# Tuning a minibinder against a DUF4279 protein

The starting design is a 69-residue minibinder that lays two of its strands against strands of its target, a DUF4279 domain-containing protein from Hyphomicrobiales. All structures and binding effects described here are computed predictions, not measurements.

Target sequence: MPDIARTTISLRITGDALDPEEITRLLGIEPTRCTCKGDVRRIASGREVIAQVGSWVLSADTPDGLNAGIVALLGRLPDDPAVWRDLNESYRCDMFCGLFMQDSNEGAELQPQVLSMLGDRGLRLELDIYCCPD

Starting binder: RRRRAELRYDPATRTDELLAASPGVRFRAAALDDDDGSALLERSFDAGKRVSLPSPDATYRLQIVFVDD

Co-folded model of the target and the binder:
């Protein structure tokens, strides 16, 4: 029986001096969300949260699983090594993956192609793993 | 229960490095036989350890294994 694990992925670029419009221009695609350092947001408790760092985030669905999702997301972006080198010189760049696993699931697979694509682009792989034990 | 891990793969040296992990997370790197999926080479590593992959022609899988205490 196929695994019903749910996954979410986001490309994240963060940095103190990050200008989201510049990142959008370099990558040729609008982000799902972005923040400049110093932006203020009021949360439900009434407290203010001040963005401690600028961020540019592009999230994607993974209908065909984690590996296919990462390949598809990166395929929408430039593959020019100079672009990724420039980003990594100025910012922290990572692929954030939320993994929601069934109790019987022992793990998740990362294919060689995916690992190479992440490494070629200087992207750290960050996994946020949720097990829902009963 | 929420667990976290951070990995980096260096394609030039073909090594995986686990940079940070919550307790109860282990990683296995395995090369798999193309015909039947059996493991040709298995290695396990903890935080701060490196794993060399087999040749680029081998199928490779990095498996995340949860360990409860």
């Amino acid at each position: 029986m196929p695994d019903i694990a749910r996954t979410t992925i986001s490309l994240r670029i963060t940095g103190d001096a990050l200008d989201p419009e510049e990142i959008t221009r370099l990558l040729g695609i609008e982000p799902t969300r972005c923040t400049c350092k110093g932006d203020v947001r009021r949360i439900a408790s009434g407290r203010e949260v001040i963005a401690q760092v600028g961020s540019w985030v592009l999230s994607a669905d993974t209908p065909d699983g984690l590996n296919a999702g990462i390949v598809a997301l990166l395929g929408r972006l430039p593959d020019d090594p100079a672009v990724w080198r420039d980003l990594n010189e100025s910012y922290r760049c990572d692929m954030f993956c939320g993994l929601f696993m069934q109790d019987s699931n022992e793990g998740a697979e990362l294919q060689p192609q995916v690992l190479s694509m992440l490494g070629d682009r200087g992207l750290r792989l960050e996994l946020d793993i949720y097990c829902c034990p009963d | 229960r929420r667990r976290r891990a951070e990995l980096r793969y260096d394609p030039a040296t073909r090594t995986d490095e686990l940079l940070a992990a919550s307790p109860g997370v282990r990683f296995r790197a395995a090369a798999l036989d193309d015909d039947d999926g059996s493991a040709l080479l298995e290695r396990s590593f903890d935080a701060g350890k490196r794993v060399s992959l087999p040749s680029p022609d081998a199928t490779y899988r990095l498996q995340i294994v949860f360990v409860d205490d």

The binder's first strand forms backbone hydrogen bonds with target Leu125, Leu127 and Ile129, while its sixth pairs with target Ala108 and Leu110. Binder Tyr9 and Tyr60 rest against a target helix at Leu115. Each trial mutates the running best, which is initially this design.

## Leu7Glu

Binder Leu7, in the first strand, lies against target Leu125 and Leu127. Is a Leu7Glu variant at least as good as the running best? No, it is predicted to fall short. No reliable pose emerges, probably because a carboxylate is costly to bury among leucines.

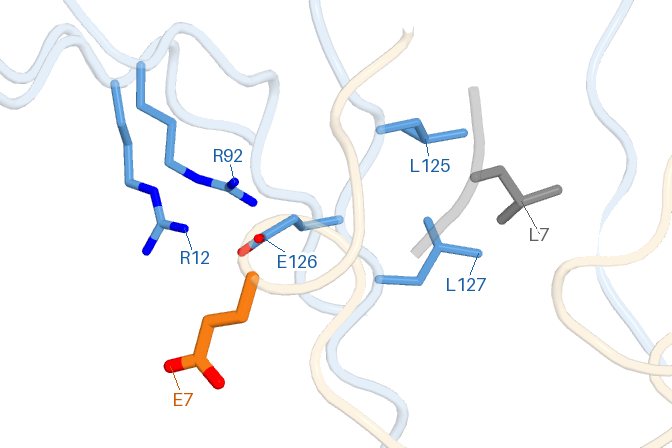
Leu7Glu is overlaid on the earlier pose, with the old side chain gray, the new one orange, and target residues including Leu125 and Leu127 blue. Each close-up shows one of several predicted models, with close polar atoms joined by dashes; a bond that most other predictions lack is treated as absent in the text.

## Arg1Leu + Ile64His

Binder Arg1 makes a backbone hydrogen bond to target Cys131. Binder Ile64, in the sixth strand, makes one to target Ala108 and touches Leu127. Does Arg1Leu + Ile64His weaken or strengthen binding? It weakens predicted binding, and the binder's placement becomes uncertain. Histidine may be too polar here, though either mutation could be responsible.

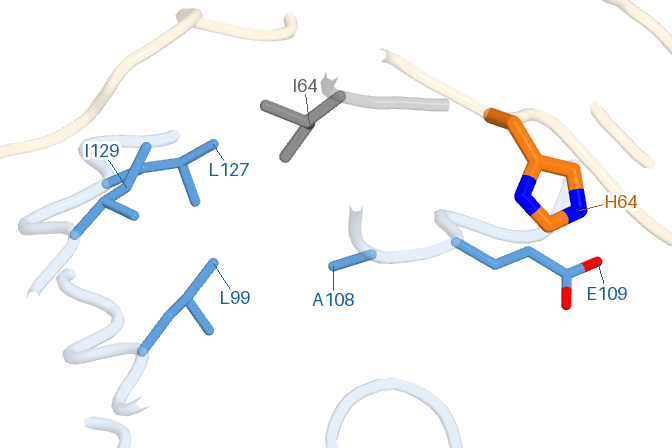
Ile64His is overlaid on the earlier pose near target Ala108, Leu127 and Ile129.

## Gln63Lys

Binder Gln63, in the sixth strand, only grazes target Ala108. What does Gln63Lys do to target engagement? Little change is predicted, and the mutation is not kept. Lysine brushes target Ala108 and Glu109, perhaps too lightly for its charge to matter, while binder Thr59 gains contact with target Pro112.

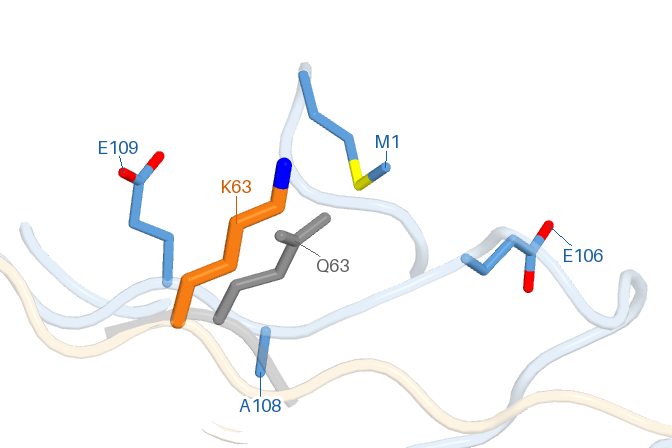
Gln63Lys appears with target Glu106, Ala108 and Glu109.

## Glu6Asp + Tyr9Glu

Binder Glu6 forms salt bridges with target Arg92 and Arg124, close to the like-charged Glu126. Binder Tyr9 leans on target Leu115 and Ser116. Would you regret ordering Glu6Asp + Tyr9Glu? Probably, since computed binding gets worse. There is no dependable pose to inspect, but aspartate's shorter reach or the loss of the aromatic ring could be the cause.

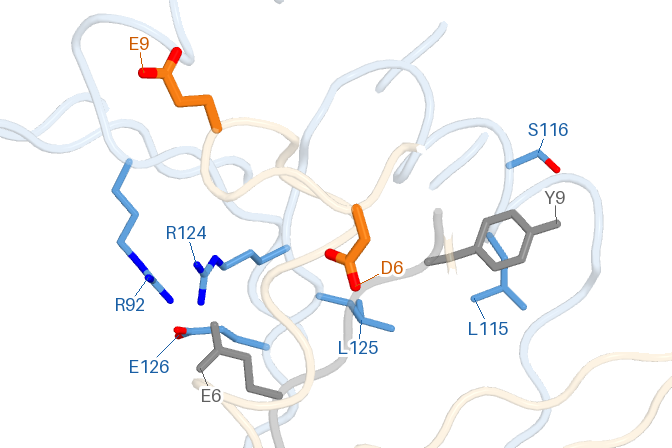
Glu6Asp + Tyr9Glu is overlaid on the earlier pose near target Arg92, Leu115 and Arg124.

## Leu62Gly

Binder Leu62, in the sixth strand, meets target Leu110 through both backbone and side chain. Does Leu62Gly strengthen binding? No, modelled binding gets weaker, with no clear pose. Glycine removes the hydrophobic side chain and may also loosen the strand.

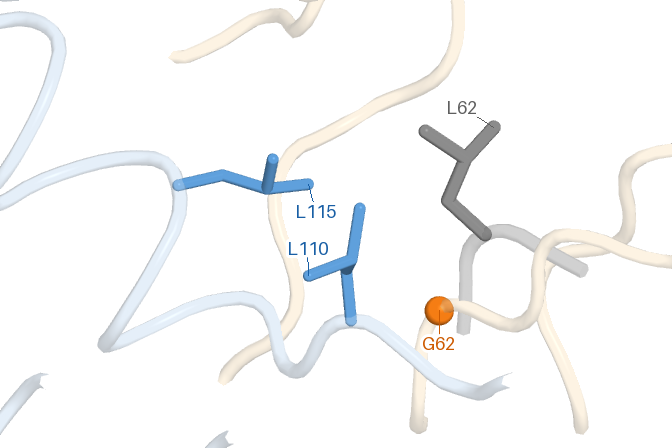
Leu62Gly is overlaid on the earlier pose beside target Leu110 and Leu115.

## Ile64Lys

The side chain of binder Ile64 rests on target Leu127. What would you expect from Ile64Lys? Expect much weaker binding. The binder cannot be placed reliably, which suggests that this nonpolar patch cannot accommodate a charge.

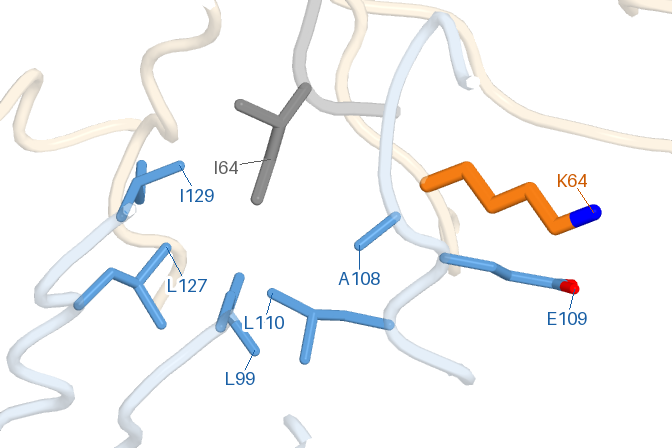
Ile64Lys is overlaid on the earlier pose among target Leu99, Leu127 and Ile129.

## Arg61Asn + Ile64Val

Binder Arg61, in the sixth strand, forms a salt bridge with target Glu109, and binder Ile64 touches target Leu127. Does Arg61Asn + Ile64Val clear the bar set by the running best? No, the prediction puts it below, with an uncertain pose. Asparagine gives up the charge and valine shortens the side chain, and either loss could matter.

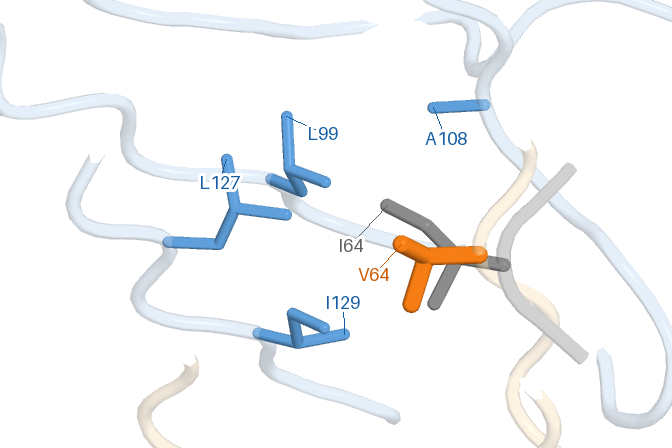
Ile64Val appears with target Leu99, Ala108, Leu127 and Ile129.

## Ile64Leu

Ile64Leu moves a branch in the binder side chain that meets target Leu127. Does binding weaken or strengthen? Neither: it is predicted to hold steady, so the starting design stays. Leucine keeps the backbone bond to target Ala108 but loses the Leu127 contact, suggesting that nonpolar character matters more than that particular contact.

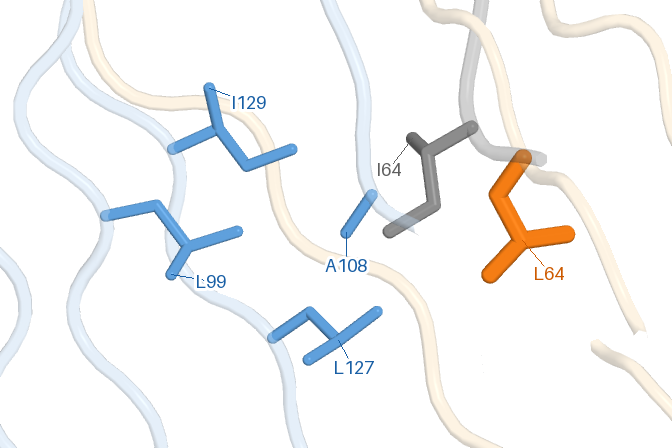
Ile64Leu is shown beside target Leu99, Ala108, Leu127 and Ile129.

## Leu62Arg

Binder Leu62 sits against target Leu110. What follows for engagement from Leu62Arg? The prediction is far weaker engagement. No trustworthy pose remains, plausibly because arginine brings a charge onto a hydrophobic surface.

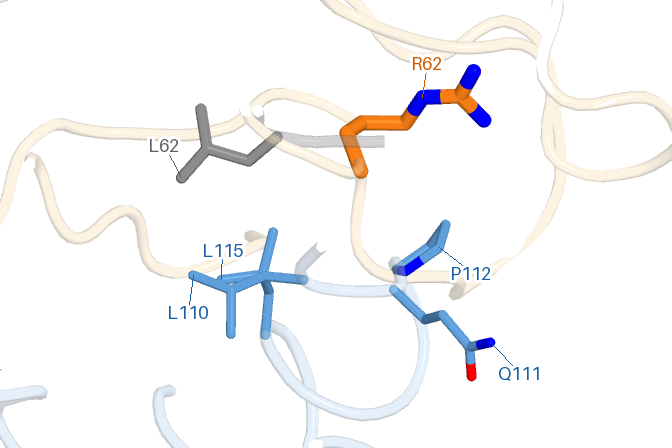
Leu62Arg is overlaid on the earlier pose near target Leu110, Pro112 and Leu115.

## Ala47Pro + Val65Arg

Binder Ala47 lies in a loop without lasting target contact, and binder Val65, in the sixth strand, skims target Glu106. Is Ala47Pro + Val65Arg an order you would regret? No, predicted binding improves greatly, and this becomes the running best.

Pro47 still makes no steady contact, and Arg65 only brushes target Glu106 and Gly107. Binder Arg4, Arg8 and Thr59 gain packing against target Glu126, Arg124 and Pro112, respectively, while binder Leu62 now rests on target Leu115 instead of Leu110. Arginine may complement the nearby acid and proline may stiffen its loop, but neither can be credited alone.

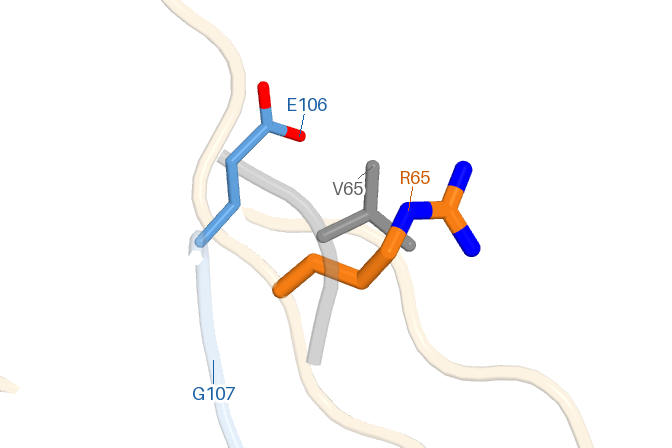
Val65Arg appears with target Glu106 and Gly107.

## Tyr60Met + Leu62Trp

Binder Tyr60, in the loop before the sixth strand, shares target Leu115 with binder Leu62. Does Tyr60Met + Leu62Trp strengthen binding? No, computed binding falls sharply, and the pose is doubtful. Tryptophan may be too bulky, though replacing the tyrosine could also hurt.

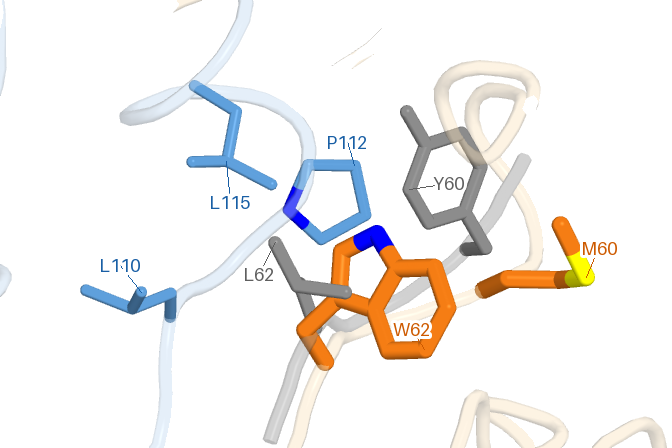
Tyr60Met + Leu62Trp is shown with target Leu110, Pro112 and Leu115.

## Asp34Arg + Tyr60Phe

Binder loop residues Asp34 and Tyr60 touch target Pro112 and Leu115, respectively. What should you expect from Asp34Arg + Tyr60Phe? Expect far weaker binding. Without a convincing pose, this trial cannot separate the charge reversal from the lost hydroxyl.

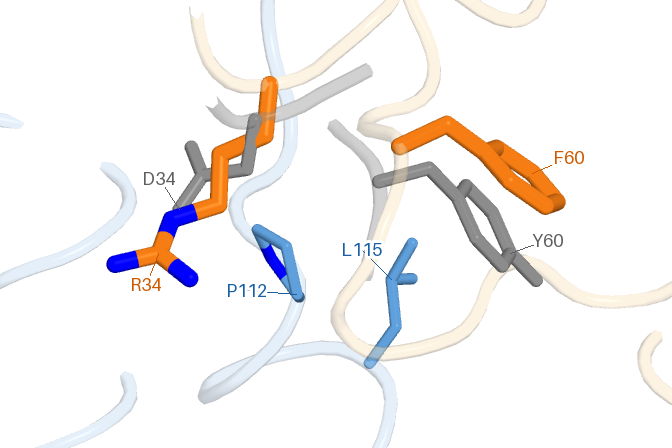
Asp34Arg + Tyr60Phe appears with target Pro112 and Leu115.

## Glu6Leu + Leu62Lys

In the running best, binder Glu6 forms a salt bridge with target Arg92, and binder Leu62 touches target Leu115. Does Glu6Leu + Leu62Lys at least match that design? No, it is predicted to fall far short, with no settled pose. Charge at binder position 62 is again a suspect, although the salt bridge is removed too.

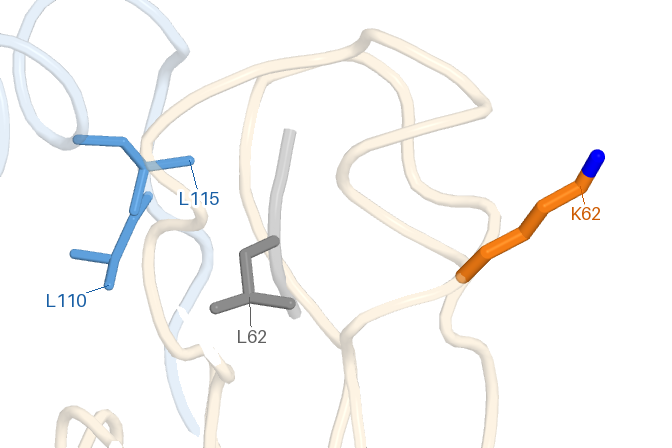
Leu62Lys is overlaid on the earlier pose beside target Leu110 and Leu115.

## Glu6Leu + Tyr60Trp

Binder Glu6 pairs with target Arg92, while binder Tyr60 leans on target Leu115. Does Glu6Leu + Tyr60Trp weaken or strengthen binding? It greatly weakens modelled binding.

Trp60 still touches target Leu115, but the pose shifts and Leu6 meets target Asp128. Binder Ala5 and Leu7 now bond to target Ile129 and Leu127, two residues along from their former partners, and binder Arg2 loses its salt bridge to target Asp128. Glu6 may help align the strand, though its role is not isolated.

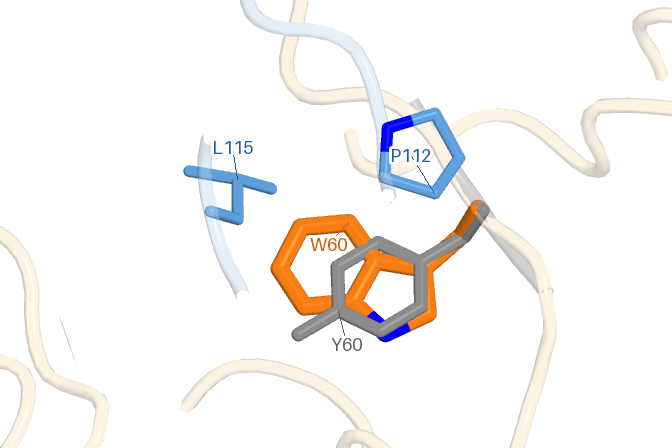
Tyr60Trp is shown beside target Pro112 and Leu115.

## Arg3Val

Binder Arg3, in the first strand, makes a backbone hydrogen bond with target Ile129. How does Arg3Val affect engagement? Much weaker engagement is predicted. Yet valine keeps that bond and adds packing on Ile129, and other contacts return, including binder Glu6's salt bridge to target Arg124. The contacts do not explain the loss.

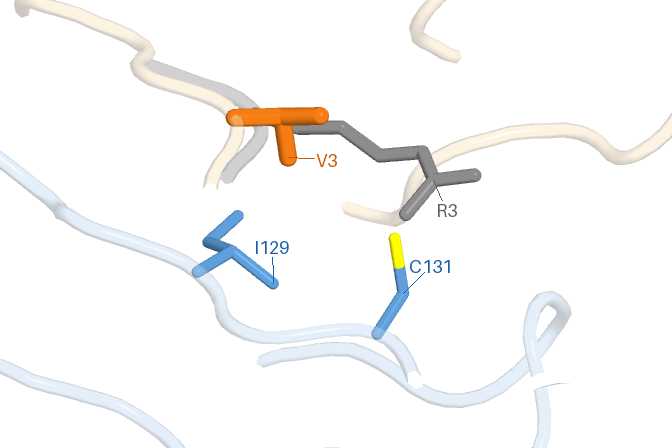
Arg3Val appears with target Ile129 and Cys131.

## Tyr60Phe

Tyr60Phe removes only the hydroxyl from the binder ring that touches target Leu115. Does it strengthen binding? No, predicted binding is far weaker. Phenylalanine keeps the contact, leaving the cause unclear, but this mutation could by itself account for the result of Asp34Arg + Tyr60Phe.

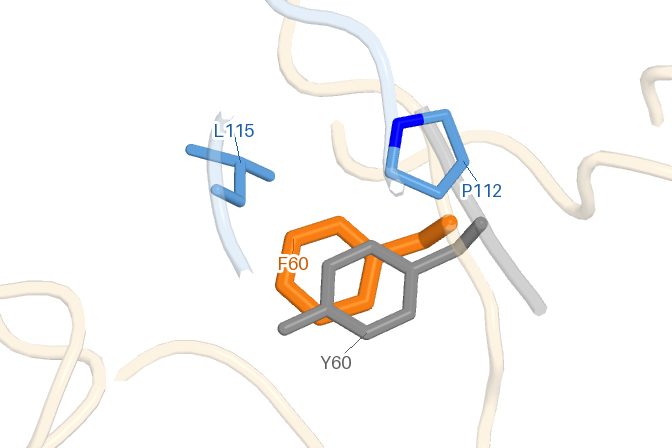
Tyr60Phe is shown with target Pro112 and Leu115.

## Tyr60Pro

Tyr60Pro replaces the binder's aromatic contact with target Leu115 by a small ring that restricts the backbone. Does it strengthen binding? Yes, predicted binding improves, and this becomes the running best.

Pro60 still touches target Leu115. Binder Tyr9 and Thr59 join it there, and Tyr9 also regains target Ser116, while binder Arg8 and Ile64 lose packing against target Arg124 and Leu127. Proline may shape the loop so that nearby residues settle against the helix. Loop shape could therefore matter more here than a hydroxyl or an aromatic ring.

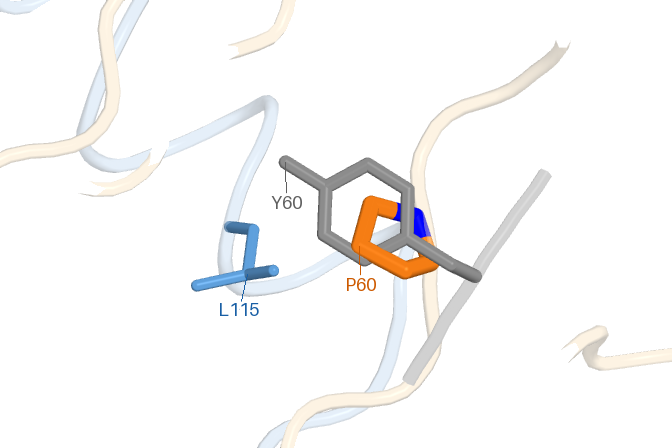
Tyr60Pro appears beside target Leu115.

## What this target wants from a binder

The best design overall carries Ala47Pro + Tyr60Pro + Val65Arg. Its interface is confidently modelled, and it is predicted to bind far better than the start.

Final binder: RRRRAELRYDPATRTDELLAASPGVRFRAAALDDDDGSALLERSFDPGKRVSLPSPDATPRLQIRFVDD

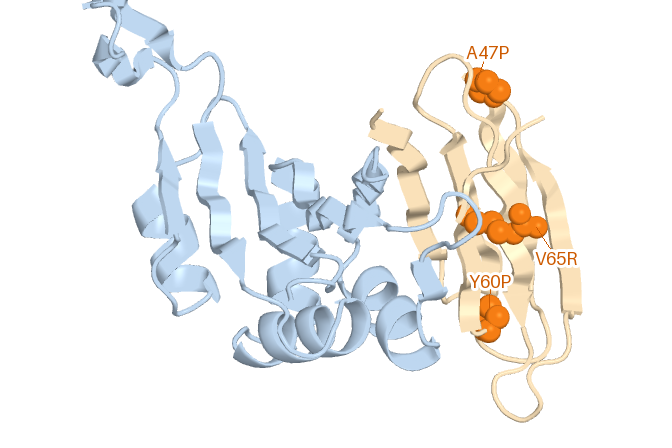
The final complex shows the target in pale blue and the binder in pale orange, with side chains that differ from the start as orange spheres.

The predictions favor two paired strands, with binder positions 3, 5 and 7 bonding to the backbone of target Ile129, Leu127 and Leu125, and positions 62 and 64 to target Leu110 and Ala108. They prefer medium-sized hydrophobic side chains in this part of the binder: leucine at 7 and 62, and isoleucine or leucine at 64. The charges tried at these three positions are best avoided, as is glycine at 62.

Against the target helix, they favor proline at binder position 60 over tyrosine, and tyrosine well over phenylalanine. Elsewhere in the binder, they prefer arginine to valine at 3, and Pro47 and Arg65 as a pair. Keeping binder Glu6, Tyr9 and Arg61 looks prudent, although each is changed only alongside another mutation.